The target is an ABC transporter ATP-binding protein from the Terrabacteria group.

Target sequence: MDGEDESHEAGLAVEVDSLVKRYGELVAVDGLSLTIPRGQVLGLLGPNGSGKTTTISCILQLLTYDKGSIRVFGEPMTPTSYGLKRRIGVVPQDVAVFDELTVAENVNAFCALYVRDRAERRRLVAEAIAFVGLEKFVRFKPKKLSGGLLRRLNIACGIAHGPDLIFLDEPTVAVDPQSRGAILDGIKR

Starting minibinder sequence: MRWTVEFDGVRTDVTRPDTPVAMNVRGETVVVVLFADERGTPVDVDVFRADTDDPIDDVRVTERR

Predicted structure:
Amino acid sequence: MDGEDESHEAGLAVEVDSLVKRYGELVAVDGLSLTIPRGQVLGLLGPNGSGKTTTISCILQLLTYDKGSIRVFGEPMTPTSYGLKRRIGVVPQDVAVFDELTVAENVNAFCALYVRDRAERRRLVAEAIAFVGLEKFVRFKPKKLSGGLLRRLNIACGIAHGPDLIFLDEPTVAVDPQSRGAILDGIKR
Amino acid sequence: MRWTVEFDGVRTDVTRPDTPVAMNVRGETVVVVLFADERGTPVDVDVFRADTDDPIDDVRVTERR
Repeated sequence: MDGEDESHEAGLAVEVDSLVKRYGELVAVDGLSLTIPRGQVLGLLGPNGSGKTTTISCILQLLTYDKGSIRVFGEPMTPTSYGLKRRIGVVPQDVAVFDELTVAENVNAFCALYVRDRAERRRLVAEAIAFVGLEKFVRFKPKKLSGGLLRRLNIACGIAHGPDLIFLDEPTVAVDPQSRGAILDGIKR
Repeated sequence: MRWTVEFDGVRTDVTRPDTPVAMNVRGETVVVVLFADERGTPVDVDVFRADTDDPIDDVRVTERR
């Protein structure tokens, strides 16, 4: 509910105001305004269907945009806002893990981007692996995993550092809604 | 922008601070993590063995254009 979000000092995780992105004559995003309250786990999954990936990319400053403004955690978002970017988890549709690393090593490598203390990182990595149900596969390399297990590894890599905002860049039809909800609820912890 | 990380006589380039780099160095798999400030300037680096998480010291970081 809206009342819980008002208890945060920043108030909003994302604020997009009148965003316009064009590709020549194609208007991919046309005056989009949205807010995402702070304290939510689930990021933007498809506010416009056809424009969701473009909107996410503009928010992350992977794409420039033609008009409007974007603030993340109350601050202007720029291509070099690395402090803000570390509070964001991105789970790409295509699995982007290292084939030369085991499951545990992959999760640790991505967590190490933001969590430098080895004891704390070890705990978070174990928690992420358990959360996605990969405890029995920690020594496996990704090419030994089924597609479903690879997807779980991809999720663990994106969330192990404990981000405040998560973007899931995947079609919802490919993910069981109940499993997805449980994953998102666990992240809030 | 590109950053060169040098250790143990081996150089590798890191182009983004928001992703780790996994590489093989003399038969060991090593992970490189670059930390940058709000402007994208590197302020620190962690290099560790992938299997043991043991740190590797004596690492240099140089900015390249």

Every structure and outcome here is a computer prediction, and none has been confirmed by experiment.

What does Phe35→Tyr do to the starting design, where this binder strand residue rests against the target's Arg116? Computed binding stays about level, and the starting design remains the baseline. The tyrosine keeps the Arg116 contact and adds a hydrogen bond to the backbone of the target's Ala112. That bond may only repay the cost of taking the hydroxyl group out of water.

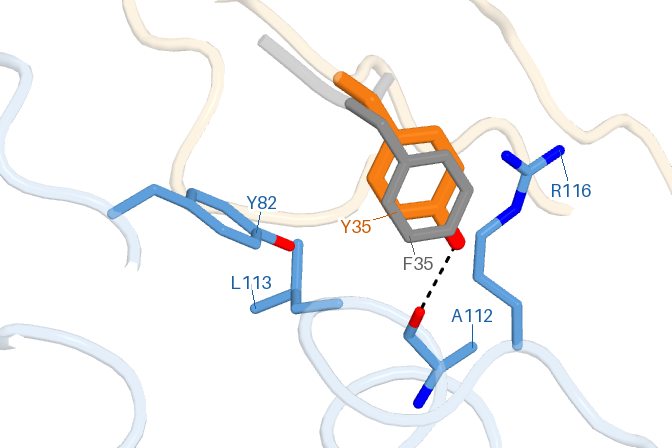
Phe35→Tyr is shown near the target's Tyr82, Ala112, Leu113 and Arg116, with the old side chain in gray, the new one in orange and target residues in blue. Each close-up shows one of several predicted models, with close polar atoms joined by dashes; the text goes by what most predictions agree on, which may be fewer bonds.

How does a design fare with Glu38→Arg and Asp53→His together? Both lie in binder loops. Glu38 makes a backbone hydrogen bond to the target's Thr80, while Asp53 hydrogen-bonds to Asn108, makes a backbone hydrogen bond to Arg118 and forms salt bridges with Arg118 and Arg121.

The design scores far below the baseline and is dropped. It has no reliable predicted position on the target, so new contacts cannot be read. Losing the negative charge beside those arginines is a plausible cause, but the two mutations are not separated here.

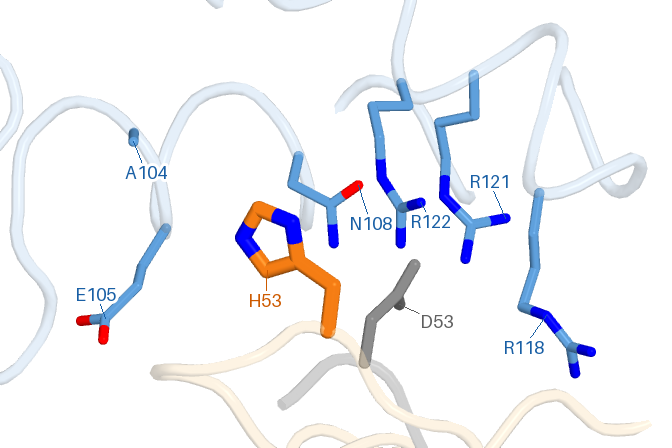
Asp53→His is shown with the target's Asn108, Arg118, Arg121 and neighboring residues.

What follows from pairing Val33→Glu with Gly40→Val? The binder's Val33 sits on a strand against the target's Ala112 and Leu113, and Gly40, in a loop, only grazes Thr80. Computed binding falls sharply, and the baseline stands. The prediction finds no convincing arrangement for the complex. A charge on a nonpolar patch is usually costly, though replacing a flexible glycine could also strain the loop.

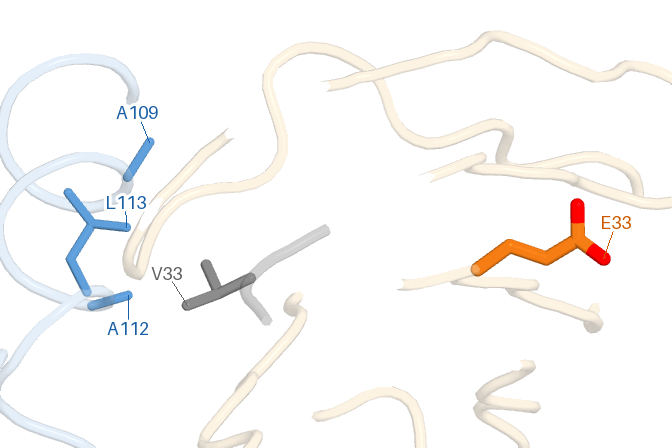
Val33→Glu, overlaid on the earlier design's pose, is shown with the target's Ala109, Ala112 and Leu113.

What about Gly40→Arg alone, at that same loop position on the fringe of the target's Thr80? This design scores about the same as the baseline and is not kept. The arginine makes no lasting contact with the target and probably stays in the solvent. Glycine is evidently not essential here, which points suspicion for the previous result toward Val33→Glu, although valine could behave differently from arginine.

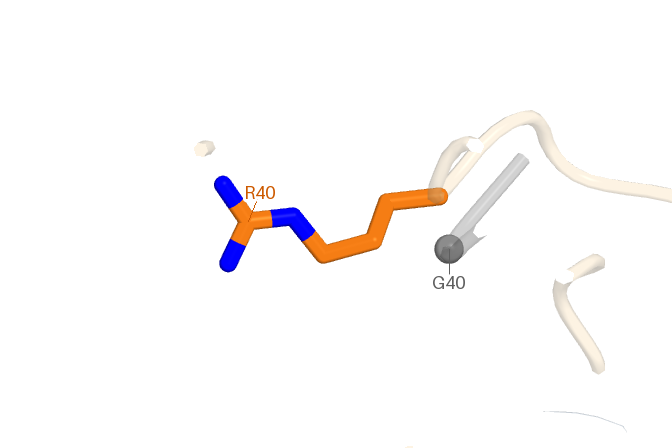
Gly40→Arg is shown with the old binder overlaid on the new pose and no target residue near enough to draw.

Where do Ala22→Val and Phe35→Trp take the design? Both are on binder strands, with Ala22 lying against the target's Phe98 and Glu100, and Phe35 against Arg116.

Computed binding goes up, and this design becomes the baseline. Val22 keeps alanine's contacts and also reaches the target's Leu101. Trp35 stays on Arg116 and extends to Leu113 and Tyr114. Both larger side chains probably bury more nonpolar surface, but the gain cannot be assigned to either one.

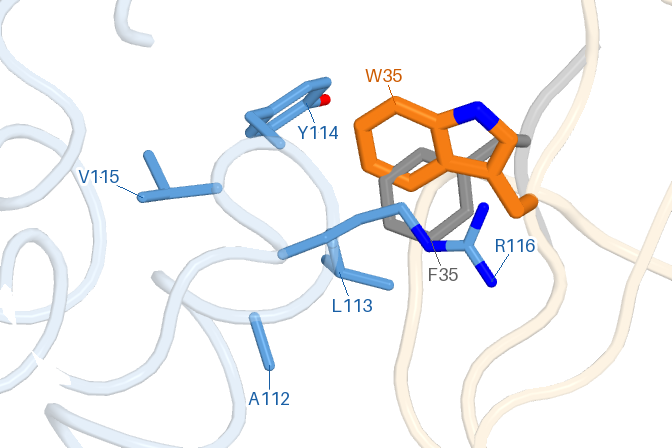
Phe35→Trp is shown beside the target's residues Ala112 through Arg116.

How does Pro20→Ile compare, given that this binder loop proline nestles among the target's Phe98, Ala109, Phe110 and Leu113? It scores far below the baseline and is set aside. Isoleucine touches the same residues, but the binder's Val31 loses its contact with the target's Ala109. Proline's compact ring may fit this hydrophobic cluster and hold the loop in a way that a branched side chain cannot.

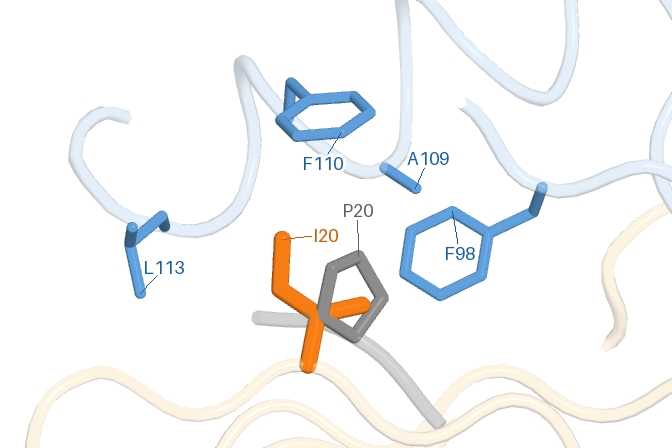
Pro20→Ile is shown among the target's Phe98, Ala109, Phe110 and Leu113.

What comes of Ala36→Val, at a binder strand position with no consistent target contact? The design scores above the baseline and replaces it, so Val36 is carried forward with Val22 and Trp35. The valine only brushes the target's Tyr82, which hardly explains the gain. Valine favors strands more than alanine does, so it may steady the segment that carries Val33 and Trp35.

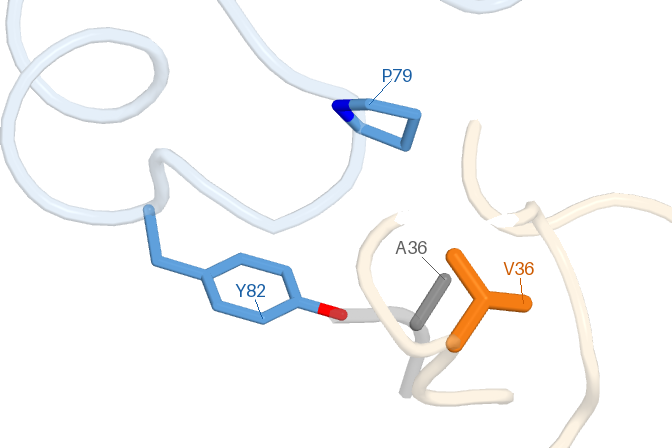
Ala36→Val is shown near the target's Pro79 and Tyr82, with the old binder overlaid on the new pose.

What happens with Pro20→Gly, which removes the binder's ring from among the target's Phe98, Ala109, Phe110 and Leu113? Computed binding drops steeply, and proline stays. Glycine retains only a faint contact with Leu113, and a new salt bridge from the binder's Asp18 to the target's Lys85 does not make up the loss. Taken with the isoleucine result, this suggests that the site depends on proline's particular shape and stiffness.

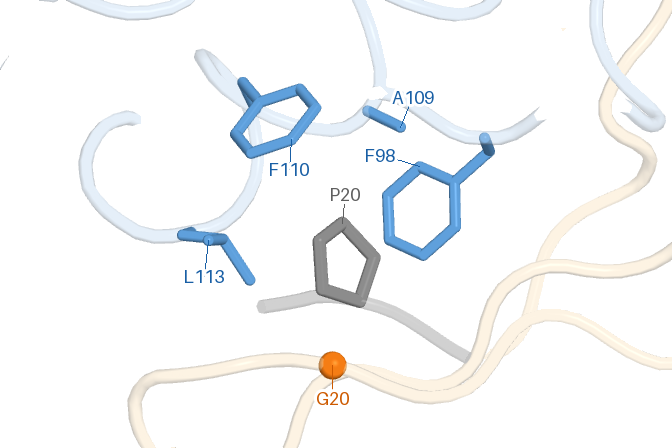
Pro20→Gly is shown with the target's Phe98, Ala109, Phe110 and Leu113.

What is the effect of Thr29→Lys with Glu38→Arg? The binder's Thr29 lies on a strand against the target's Leu101, and in the current baseline Glu38 just skims Thr80.

Computed binding is essentially unchanged, and neither mutation is kept. Lys29 lies along the target's Glu100 and Leu101 without forming a salt bridge, while Arg38 lightly touches Thr80 and Tyr82. Since Arg38 is tolerated here, Asp53→His looks the likelier cause of the earlier large drop, though the baseline and the accompanying mutation both differ.

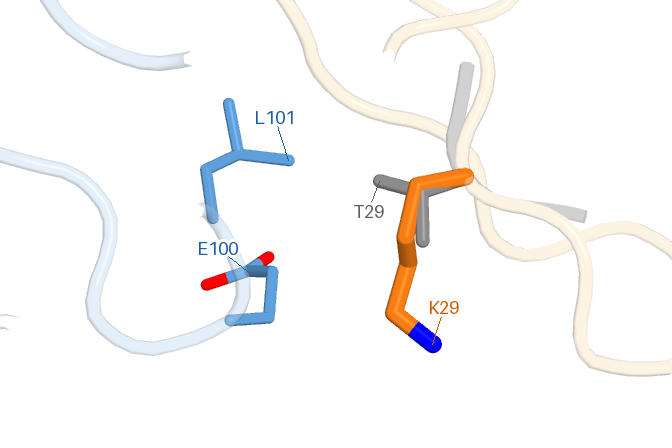
Thr29→Lys is shown beside the target's Glu100 and Leu101.

How does the design respond to Val33→Ile, where the binder's valine meets the target's Ala112 and Leu113? It scores level with the baseline, which keeps its valine. Isoleucine contacts the same residues and is likewise nonpolar, branched and well suited to a strand. The patch seems to have room for the extra carbon without rewarding it.

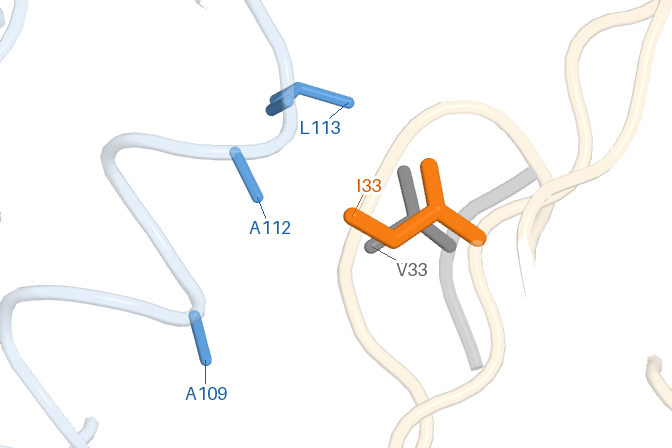
Val33→Ile is shown with the target's Ala109, Ala112 and Leu113.

What do Asp37→Gln and Ala50→Lys do together? Both are in binder loops, where Asp37 has no regular partner on the target and Ala50 sits against Glu105.

Computed binding goes down a long way, and the pair is discarded. Gln37 grazes the target's Thr80 and Tyr82. Lys50 contacts Leu101 and Glu105 and forms a salt bridge with the latter, while the binder's Thr29 loses its hold on Leu101. The long lysine may crowd out existing packing, but Gln37 could also contribute. A new salt bridge does not guarantee a predicted gain.

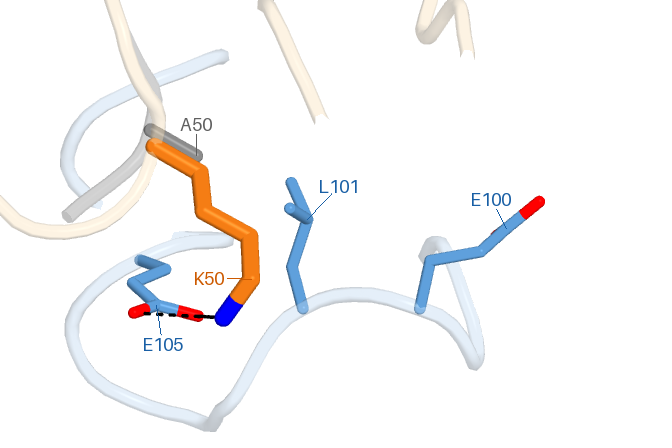
Ala50→Lys is shown with the target's Glu100, Leu101 and Glu105.

Where does a design with Pro20→Ile and Asp53→Tyr land? The binder's Pro20 occupies the target's cluster of Phe98, Ala109, Phe110 and Leu113, and Asp53 bonds with Asn108, Arg118 and Arg121.

It scores far below the baseline and is not carried forward. The binder cannot be placed on the target with any confidence. Tyrosine gives up the aspartate's charge, which may hurt, but Pro20→Ile caused a large drop by itself, so this design says little about position 53.

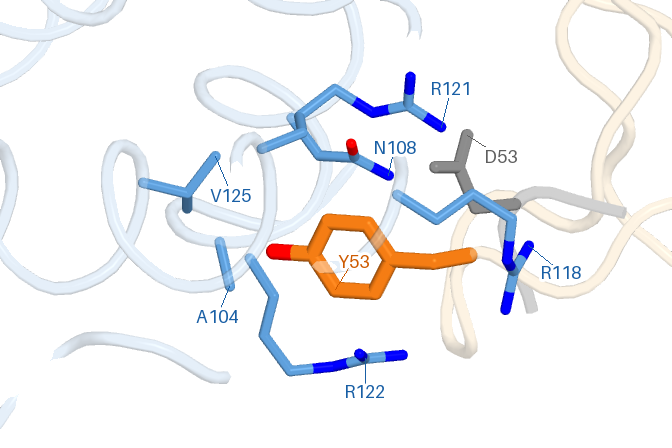
Asp53→Tyr is shown with the target's Asn108, Arg118, Arg121 and surrounding residues.

What results from Asp44→Phe, on a binder strand where the aspartate forms a salt bridge with the target's Arg116? Computed binding goes down, and Asp44 is retained. The phenylalanine lies against Arg116, but the salt bridge is gone, and so is the one from the binder's Asp46. The neighboring aspartates probably hold the arginine in place together, and an aromatic contact seems a poor substitute.

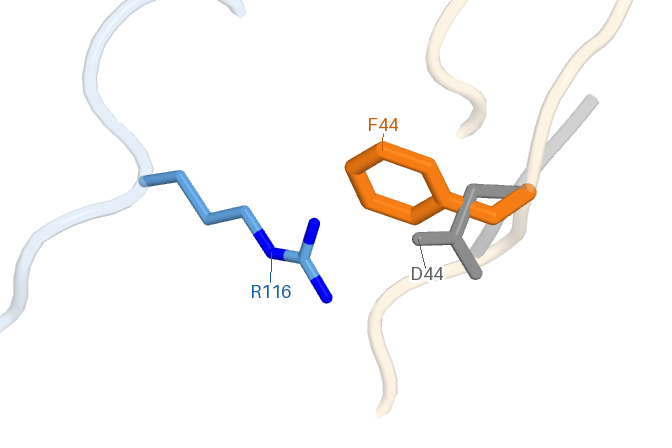
Asp44→Phe is shown beside the target's Arg116, with the old binder overlaid on the new pose.

How does Glu38→Met play out in the binder loop that passes lightly by the target's Thr80? There is no real change in computed binding, and the baseline holds. Methionine makes glancing contacts with the target's Thr80, Ser81, Tyr82 and Gly83. As with arginine at this position, such loose contacts probably bury too little surface to matter.

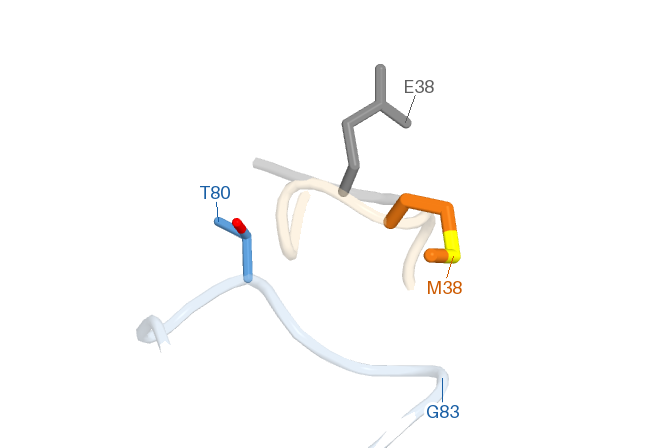
Glu38→Met is shown near the target's Thr80 and Gly83, with the old binder overlaid on the new pose.

What does Val33→Arg do where the binder's strand crosses the target's Ala112 and Leu113? The design scores far below the baseline, and valine stays. Arginine keeps both contacts and adds a hydrogen bond to the backbone of Leu113, but the binder's Trp35 loses its contact with that leucine. A long, charged side chain probably suits the patch poorly and disturbs its neighbor. This reading fits the tolerated isoleucine and the large drop in the design containing Glu33.

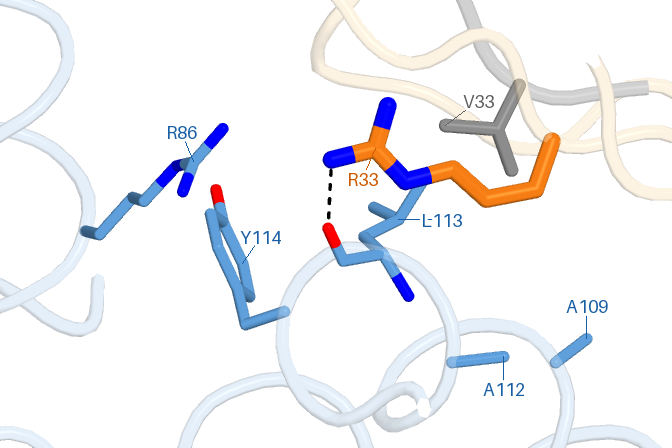
Val33→Arg is shown with the target's Arg86, Ala109, Ala112, Leu113 and Tyr114.

The best design overall carries Ala22→Val, Phe35→Trp and Ala36→Val. Its computed binding is far above that of the starting design, and its interface is predicted with confidence.

Final sequence: MRWTVEFDGVRTDVTRPDTPVVMNVRGETVVVVLWVDERGTPVDVDVFRADTDDPIDDVRVTERR

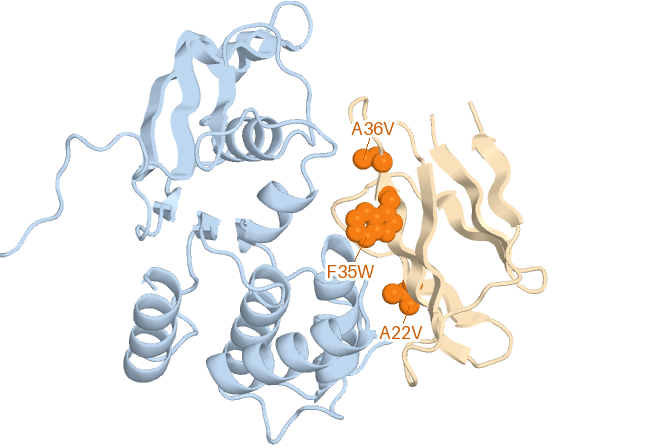
The whole final complex is shown with the target in pale blue, the binder in pale orange and the side chains that differ from the start as orange spheres.

For this target, the predictions favor a closely fitted nonpolar center. The binder's Pro20 sits among the target's Phe98, Ala109, Phe110 and Leu113, and valine or isoleucine at binder position 33 covers Ala112 and Leu113. Val22, reaching the target's Phe98, Glu100 and Leu101, and Trp35, spanning Leu113, Tyr114 and Arg116, are favored as a pair. Val36 also helps, perhaps by supporting the strand. The binder's Thr29, Val31, Phe48 and Ala50 complete the packing against the target's Leu101, Ala109, Ala112 and Glu105, respectively.

Beside this center, the predictions favor acidic binder residues facing the target's arginines: Asp44 and Asp46 at Arg116, Asp53 at Arg118 and Arg121, and Asp54 at Arg118. Of these, only Asp44 was changed alone, and Asp46 and Asp54 were never varied.

The predictions argue against replacing Pro20, putting a charge at position 33 or trading Asp44 for an aromatic ring. Less certainly, they disfavor losing Asp53 or placing a long side chain at position 50. Binder positions 38 and 40 accept some very different side chains but show no predicted gain from them.